# Mutation review of a minibinder against a Myxococcota J domain-containing protein

The target is a J domain-containing protein from Myxococcota.

Target sequence: MTDASDIDRIVEWDDVLDDSSYYEILGLLPIADGETIRVAFRQFALAFHPDMHQGLDQDVEPRLHRVFQRGAEAYRVLSSGDLRLRYDMGLEKGQLRLPQAEIPRHASIPAPARPLVELCKSAGAKACAKKATLLIDEGDLAGAKLEIERAIEFDGFATQELRERLDALEVALFAMGG

Starting minibinder: MRRGSRRGRRRRRRRRFMRRLFKLPEKMIKKAMRELIDRIKAGDDPEEAKAKLEILKRYEKLLKKRQKKWKN

Here is the predicted structure of the unmutated complex.
């Protein structure tokens, strides 16, 4: 569910991604520890994860994707001791972003959010992912979470992208349940 | 009132947002420095707290340098 103020925030951030440090995008100071970084990314995902925004206008959807990808990149870099040290050194020289060549094994920018079913391997997991997608569309986030967990049981593992999607649902459920 | 192009309106929106964005770290830095100073006074891992304080001082200097681009 996305309202007009959410759309404004997406557009505002998209306009300034190249002018913002990773710390600014996630709302952090450079002294933040790992737990603080994890909490910040959860809050970011609540605001900007593609699963939290459905039915977006064609003009807004690519902006949301870019904002989320940059926040995910920020999290990946800041949560690694080696990458963070290199980022901080470059930041002191005015480099707001770590060059993509220095980000291992996940160097490519992820494609737009993929259907949940594509993140699953076995037929059982894909069936659960299809159910989860329908439940999200209906607003039943608790049911969707259970189906994603069940999909993970079928496959015996979850990709990082699927974990992030599950984390975003958990954050949304926490915000709703108070 | 002068109506700008779509590009001009976006540029003005970016400047307003960036100026607001820089004010958030100022508040966070002030709070964090106060907490670190209190840790030093209490003897609570004071060398770590002093190191973090130096990191914040350098970061604040970098933020001020970057803000100059957006102050007009």
């Amino acid at each position: 569910m996305t309202d007009a103020s959410d759309i404004d925030r997406i557009v505002e951030w998209d306009d300034v991604l190249d002018d913002s440090s990773y710390y600014e995008i996630l709302g952090l100071l450079p002294i933040a520890d790992g737990e603080t970084i994890r909490v910040a990314f959860r809050q970011f995902a609540l605001a900007f994860h593609p699963d939290m925004h459905q039915g977006l206008d064609q003009d807004v959807e690519p902006r949301l994707h870019r904002v989320f990808q940059r926040g995910a990149e920020a999290y990946r870099v800041l949560s690694s001791g080696d990458l963070r040290l290199r980022y901080d050194m470059g930041l002191e020289k005015g480099q707001l972003r770590l060059p993509q060549a220095e980000i291992p094994r996940h160097a490519s920018i992820p494609a737009p959010a993929r259907p949940l079913v594509e993140l699953c391997k076995s037929a059982g997991a894909k069936a659960c992912a299809k159910k989860a997608t329908l439940l999200i569309d209906e607003g039943d986030l608790a049911g969707a979470k259970l189906e994603i967990e069940r999909a993970i049981e079928f496959d015996g593992f979850a990709t990082q992208e699927l974990r992030e999607r599950l984390d975003a649902l958990e954050v949304a459920l926490f915000a709703m349940g108070g | 009132m002068r109506r700008g192009s779509r590009r001009g309106r976006r540029r003005r929106r970016r400047r307003r947002f960036m100026r607001r964005l820089f004010k958030l770290p100022e508040k966070m830095i002030k709070k964090a420095m106060r907490e670190l100073i209190d840790r030093i006074k209490a003897g609570d891992d004071p060398e770590e707290a002093k190191a973090k304080l130096e990191i914040l001082k350098r970061y604040e200097k970098l933020l001020k340098k970057r803000q100059k681009k957006w102050k007009n």

All structures and binding effects described here are computed, and none has been tested experimentally.

## p.Phe17Gln, p.Arg20Lys and p.Trp70Asn

With p.Phe17Gln, p.Arg20Lys and p.Trp70Asn, the candidate is expected to be a weaker binder than the starting design. In the binder's first helix, Phe17 lies against target Glu12, Trp13 and Val16, whereas polar glutamine reaches only Glu12. Binder Lys20 makes no lasting contact, and Asn70, in the second helix, loses tryptophan's contact with target Asp19. Reduced nonpolar coverage may contribute, as may the loss of salt bridges to target Asp15.

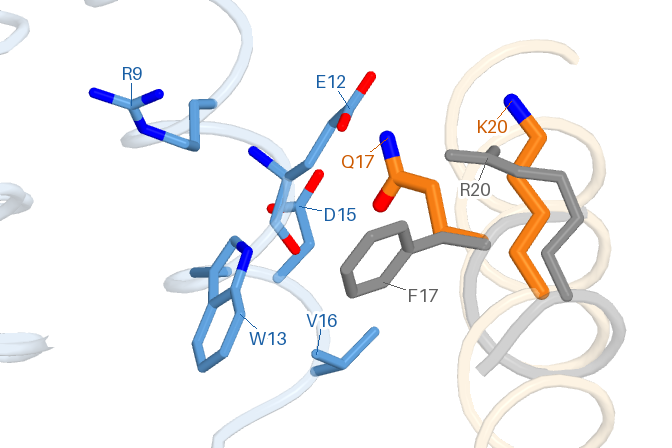
Binder p.Phe17Gln and p.Arg20Lys near target Glu12, Trp13 and Val16, with old side chains gray, new ones orange and target residues blue. Dashes in these pictures mark polar contacts in a single prediction; a bond that most other predictions lack is treated as absent in the text.

## p.Phe17Trp, p.Leu56Met and p.Lys69Arg

Combining p.Phe17Trp, p.Leu56Met and p.Lys69Arg is predicted to be severely damaging. Binder Trp17 keeps phenylalanine's partners, and Met56 adds target Pro30 to Leu29 and Ile31. Binder Arg69 drops the salt bridge to target Asp19, and binder Ile29 leaves target Leu29. These modest changes do not explain so large a decline.

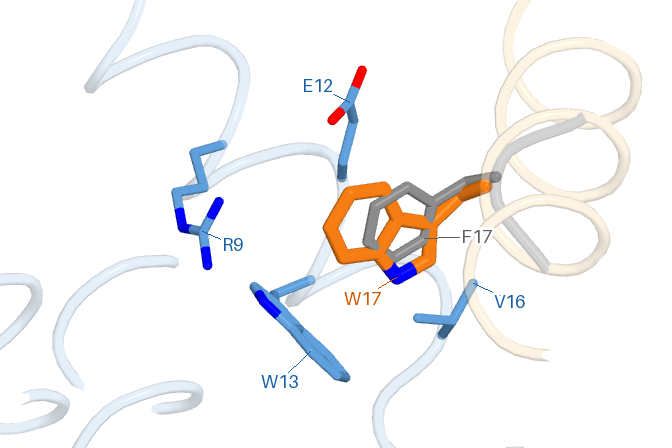
Binder p.Phe17Trp beside target Glu12, Trp13 and Val16.

## p.Phe17Thr and p.Arg58Tyr

The pair p.Phe17Thr and p.Arg58Tyr is expected to give a much weaker binder. The short threonine no longer reaches target Trp13. In the second helix, neutral Tyr58 still touches target Glu92 but cannot reproduce arginine's salt bridge. Either loss could matter, and binder Arg10 also releases target Asp15.

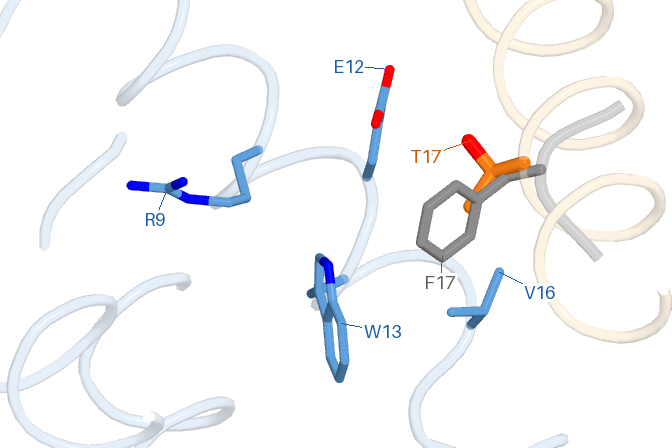
Binder p.Phe17Thr with target Glu12, Trp13 and Val16.

## p.Arg10Tyr, p.Leu21Gly and p.Leu36Ile

Together, p.Arg10Tyr, p.Leu21Gly and p.Leu36Ile are predicted to be highly damaging. The binder shifts, and Tyr10 meets target Met52 where arginine had paired with target Asp15. Glycine removes the side chain resting on target Trp13 and may loosen the first helix. Binder Phe22 moves onto target Trp13 and Val16, apparently without compensating, while position 36 still only grazes target Ile31.

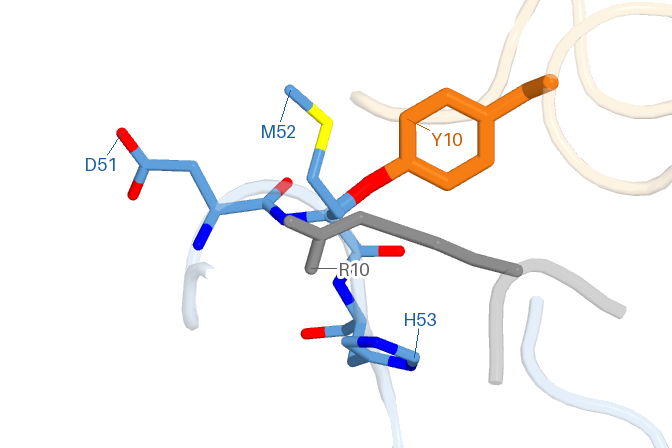
Binder p.Arg10Tyr near target Asp51, Met52 and His53, with the old binder superimposed on the new pose.

## p.Arg10Asn, p.Arg14Ala and p.Lys52Asp

The candidate carrying p.Arg10Asn, p.Arg14Ala and p.Lys52Asp is expected to bind far more weakly. It cannot be placed reliably, so its contacts are unknown. Previously, binder Arg10 and Arg14 paired with target Asp15 and Asp19, respectively, and Lys52 touched target Ile31. Removing positive charges while adding a negative one plausibly suits this acidic surface poorly.

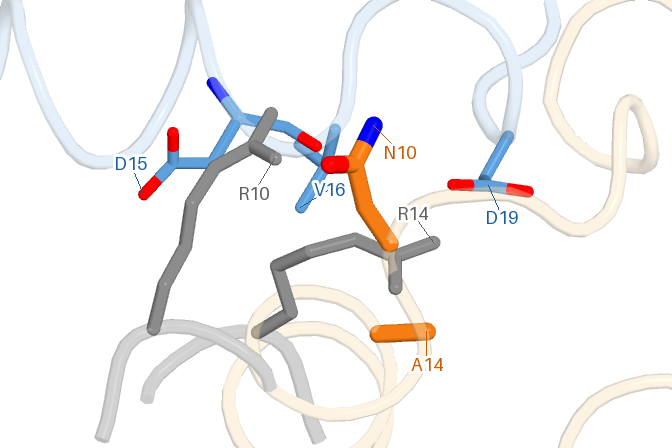
Binder p.Arg14Ala and p.Arg10Asn, overlaid on the earlier pose, with target Asp15, Val16 and Asp19.

## p.Leu21Asn and p.Arg58Asn

Introducing p.Leu21Asn and p.Arg58Asn is predicted to be damaging. Binder Asn21 only brushes target Trp13, whose ring is better matched by a nonpolar neighbor, and Asn58 gives up the salt bridge to target Glu92. Binder Arg66 and Lys69 also lose contact with target Leu96 and Asp19, respectively. The starting sequence remains the best design so far.

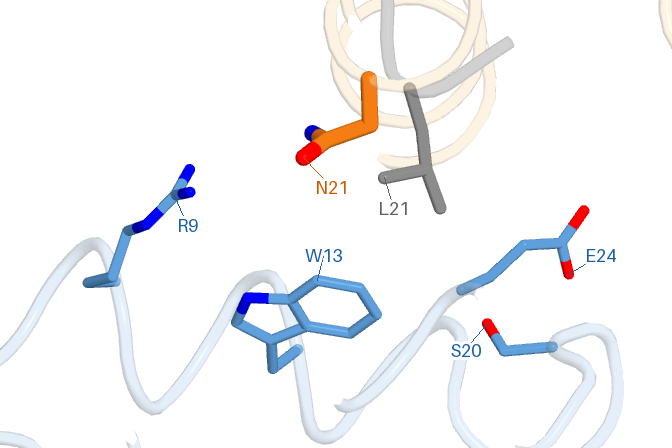
Binder p.Leu21Asn near target Trp13, Ser20 and Glu24.

## p.Lys52Ala, p.Tyr59Arg and p.Arg66His

A much weaker binder is expected from p.Lys52Ala, p.Tyr59Arg and p.Arg66His, with no dependable model of the complex. Besides trimming the side chain beside target Ile31, these second-helix mutations remove the ring against target Pro30. They also replace Arg66, which hydrogen-bonds to the backbone of target Asp19, pairs with Glu24 and touches Leu96. Histidine, shorter and mostly neutral, is unlikely to do the same.

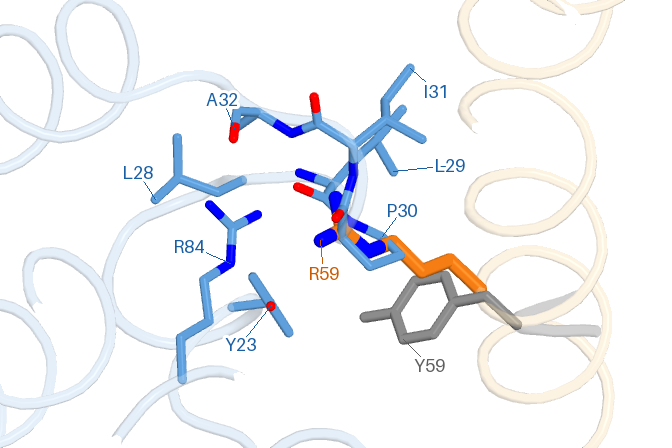
Binder p.Tyr59Arg, overlaid on the earlier pose, near target Leu29, Pro30 and Ile31.

## p.Arg14Met and p.Leu21Val

With p.Arg14Met and p.Leu21Val, the candidate is expected to be a stronger binder, and it becomes the best design so far. Binder Met14 has no lasting contact in this model, giving up arginine's interactions with target Asp15, Val16 and Asp19. Val21 stays nonpolar but meets target Val16 and Asp19 instead of Trp13. Binder Tyr59 gains a hydrogen bond to target Ser21 and contact with Leu91, while binder Lys69 loses its salt bridge. Better seating of the helices may outweigh the lost charge pairs, though neither mutation can be credited alone.

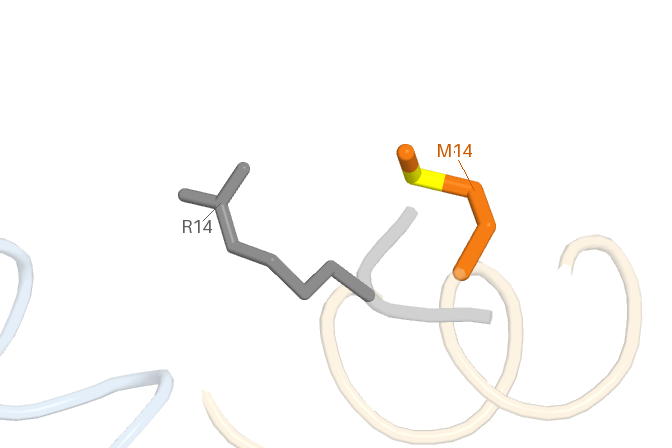
Binder p.Arg14Met, with the old binder superimposed on the new pose and no target residue close enough to draw.

## p.Arg10Lys and p.Leu63Glu

Adding p.Arg10Lys and p.Leu63Glu to that design is predicted to be severely damaging, leaving the binding position uncertain. Binder Arg10 has no stable partner in the parent model, and lysine preserves its charge. Binder Leu63 lies at the edge of target Glu24, so repulsion from the new glutamate is a plausible cause.

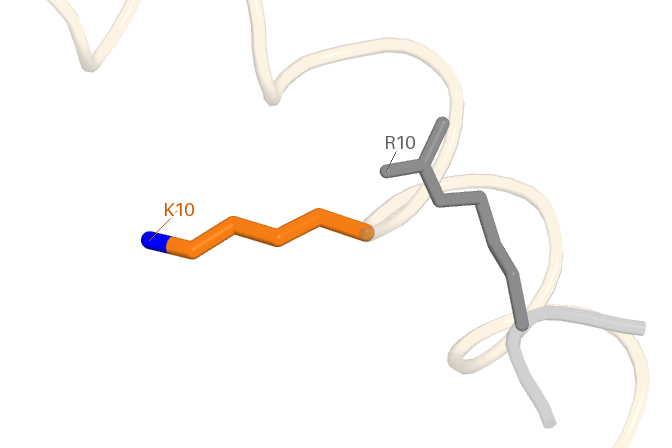
Binder p.Arg10Lys, overlaid on the earlier pose, with no target residue close enough to draw.

## p.Phe17Met, p.Arg20Lys and p.Tyr59Asn

The mutations p.Phe17Met, p.Arg20Lys and p.Tyr59Asn are expected to make a far weaker binder. Binder Asn59 keeps target Pro30 but loses tyrosine's contact with Leu91 and its hydrogen bonds to Ser21 and Glu24. Binder Met17 touches target Glu12 and Val16, where phenylalanine now spans Asp15, Val16 and Asp19. Binder Lys20 trades target Val16 for a salt bridge to Glu12, which seemingly cannot offset removing both aromatic rings.

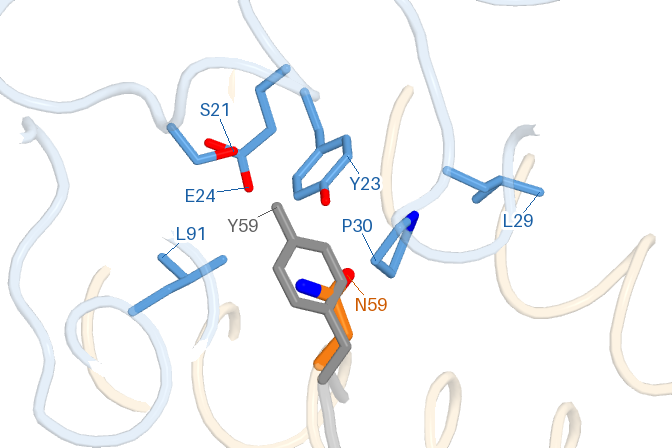
Binder p.Tyr59Asn among target Ser21, Glu24, Pro30 and Leu91.

## p.Leu36Lys, p.Lys52Leu and p.Arg66Lys

The set p.Leu36Lys, p.Lys52Leu and p.Arg66Lys is predicted to be very damaging and yields no trustworthy pose. Binder positions 36 and 52 both border target Ile31, and swapping their charged and nonpolar character might disturb that edge or the binder's own fold. Lys66 retains the charge that pairs with target Glu24. The cause remains unresolved.

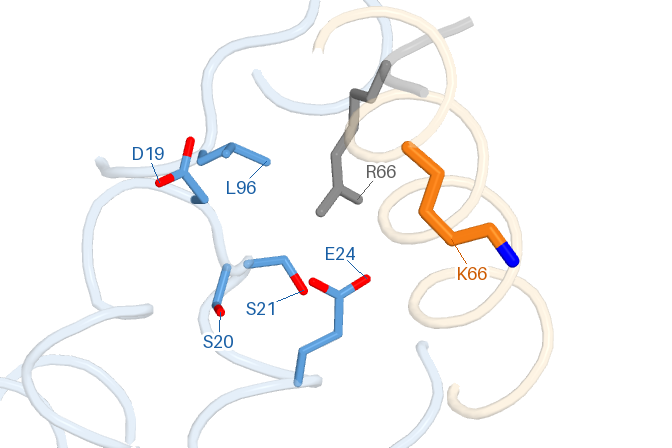
Binder p.Arg66Lys, overlaid on the earlier pose, near target Asp19, Glu24 and Leu96.

## p.Arg7Ala, p.Pro25Thr and p.Lys27Arg

In the first helix, p.Arg7Ala, p.Pro25Thr and p.Lys27Arg are together predicted to be advantageous, and all are carried forward. Binder positions 7 and 27 have no persistent target contact before or after. Pro25 rested against target Glu24, whereas threonine only skims Glu24 and Leu29, and binder Tyr59 gains target Leu29. Direct contacts explain little here. Replacing proline restores a backbone hydrogen-bond donor and may steady the helix.

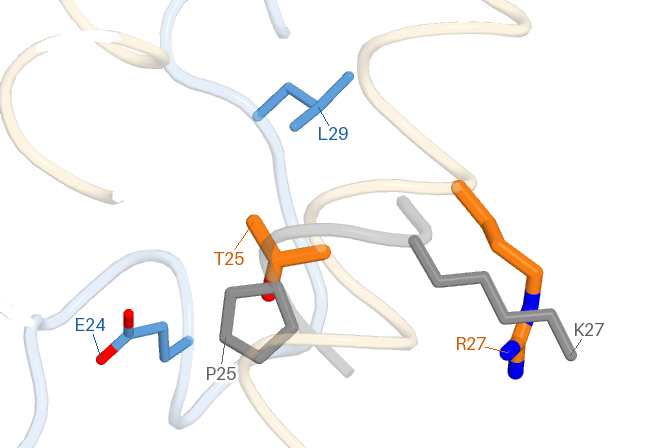
Binder p.Pro25Thr and p.Lys27Arg with target Glu24 and Leu29.

## p.Met18Lys, p.Met28Gly and p.Leu56Phe

Against this updated design, p.Met18Lys, p.Met28Gly and p.Leu56Phe are expected to produce a much weaker binder. Binder Lys18 keeps target Val16 and adds hydrogen bonds to Ser20 and the Asp19 backbone, plus a salt bridge to Glu24. Binder Phe56 adds target Pro30. However, Gly28 abandons methionine's cover of target Leu28 and Leu29, binder Ile55 and Tyr59 lose contacts with the same loop, and binder Arg10 approaches the like-charged target Arg63. Lost nonpolar packing may outweigh the polar gains.

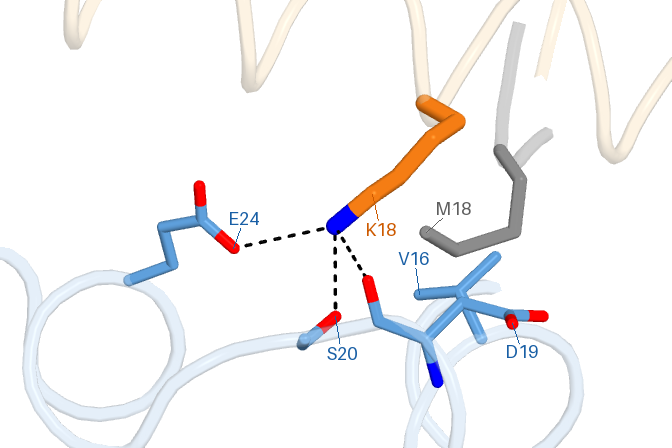
Binder p.Met18Lys with target Val16, Asp19, Ser20 and Glu24.

## p.Arg20Ala, p.Phe22Tyr and p.Arg66Lys

The combination of p.Arg20Ala, p.Phe22Tyr and p.Arg66Lys is predicted to be tolerated, but brings no gain and is not kept. Binder Ala20 gives up a salt bridge to target Glu12, and Tyr22 loses a marginal contact with target Glu24. Lys66 reproduces arginine's interactions with target Asp19, Glu24 and Leu96. This suggests that the earlier p.Arg66Lys candidate suffered mainly from its other mutations.

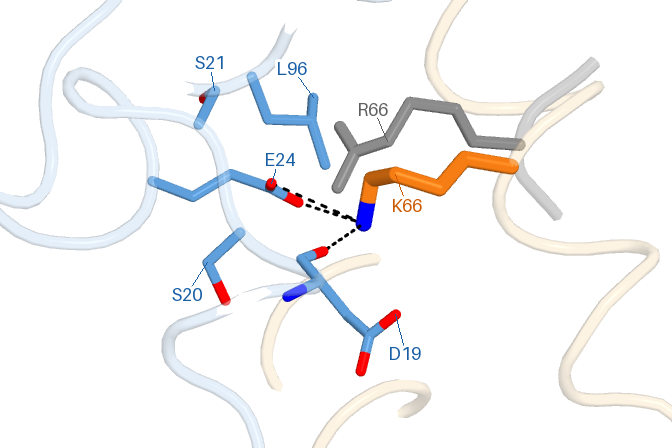
Binder p.Arg66Lys beside target Asp19, Glu24 and Leu96.

## p.Met18Ile, p.Tyr59Phe and p.Arg66Pro

With p.Met18Ile, p.Tyr59Phe and p.Arg66Pro, the candidate is expected to be a far weaker binder, and no reliable pose emerges. Isoleucine replaces the methionine touching target Val16, and phenylalanine keeps the ring that lay against target Leu29, Pro30 and Leu91. Proline is the likeliest problem, since it removes the charge facing target Glu24 and can break the second helix.

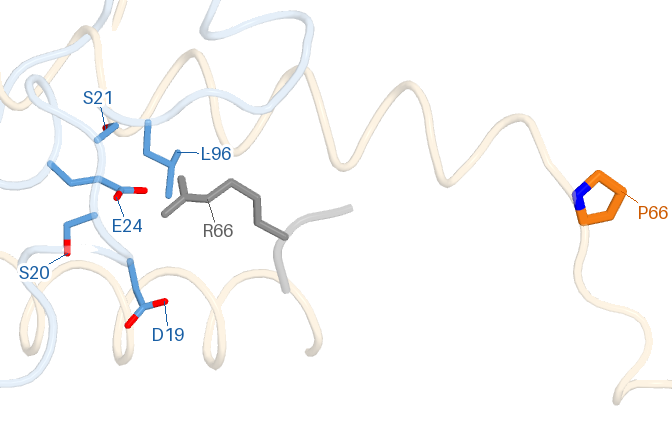
Binder p.Arg66Pro, overlaid on the earlier pose, near target Asp19, Glu24 and Leu96.

## p.Phe17Leu, p.Arg20Glu and p.Lys52Met

Making p.Phe17Leu, p.Arg20Glu and p.Lys52Met is predicted to be damaging. Binder Leu17 loses target Trp13, and Glu20 replaces the salt bridge to target Glu12 with a like charge. Met52 still touches target Ile31, but binder Arg10 and Met14 lose packing against target Asp15, and Met14 also leaves Val16. Since alanine was tolerated at position 20, the missing ring or added negative charge probably matters more than the salt bridge.

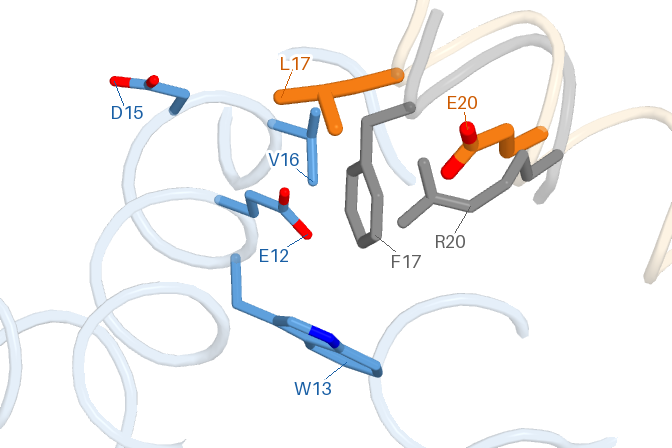
Binder p.Phe17Leu and p.Arg20Glu with target Glu12, Trp13, Asp15 and Val16.

## p.Leu24Glu and p.Lys52Asn

The pair p.Leu24Glu and p.Lys52Asn is expected to leave binding about unchanged and is not adopted. Binder position 24 stays clear of the target, and Asn52 preserves the contact with target Ile31, so a positive charge there appears unnecessary. Binder Tyr59 loses target Leu29 at little apparent cost.

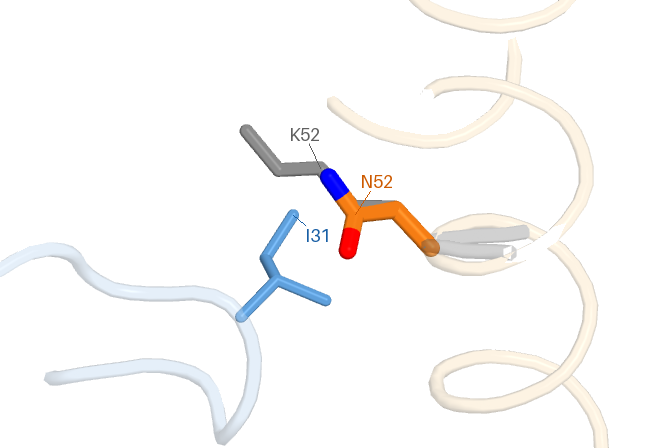
Binder p.Lys52Asn next to target Ile31.

## The design and what the predictions favor

The best design overall carries p.Arg7Ala, p.Arg14Met, p.Leu21Val, p.Pro25Thr and p.Lys27Arg. It is expected to be a stronger binder than the start, and its interface is modeled with confidence.

Final sequence: MRRGSRAGRRRRRMRRFMRRVFKLTERMIKKAMRELIDRIKAGDDPEEAKAKLEILKRYEKLLKKRQKKWKN

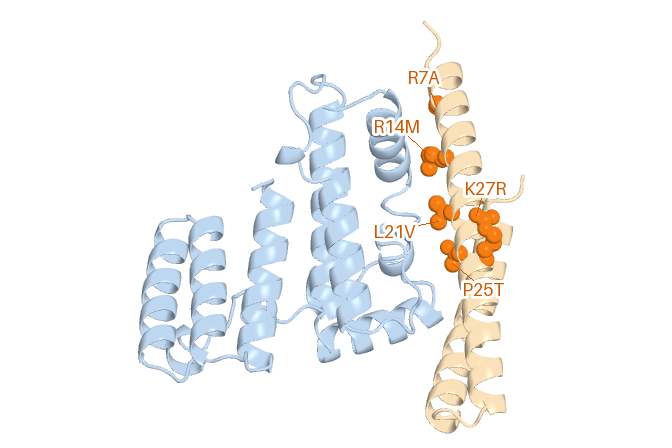
The final complex, with the target pale blue, the binder pale orange and side chains that differ from the start as orange spheres.

The predictions favor nonpolar coverage of two target patches. Around target Trp13 and Val16, the final binder uses Met14, Phe17, Met18 and Val21. Every candidate replacing Phe17 fares worse, although always with other mutations. The target loop from Leu28 to Ile31 is covered by binder Met28, Ile55, Leu56 and Tyr59, with Tyr59 and Leu62 also reaching target Leu91.

Around these patches, the models favor positive side chains facing target acids: binder Arg10 with Asp15, Arg58 with Glu92, and arginine or lysine at 66 with Glu24 and the Asp19 backbone. Binder positions 20, 24 and 52 accept some substitutions. The predictions argue against glycine or proline at helical contact positions, small polar replacements at binder positions 17, 21 and 59, and new negative charges beside the target's acidic residues.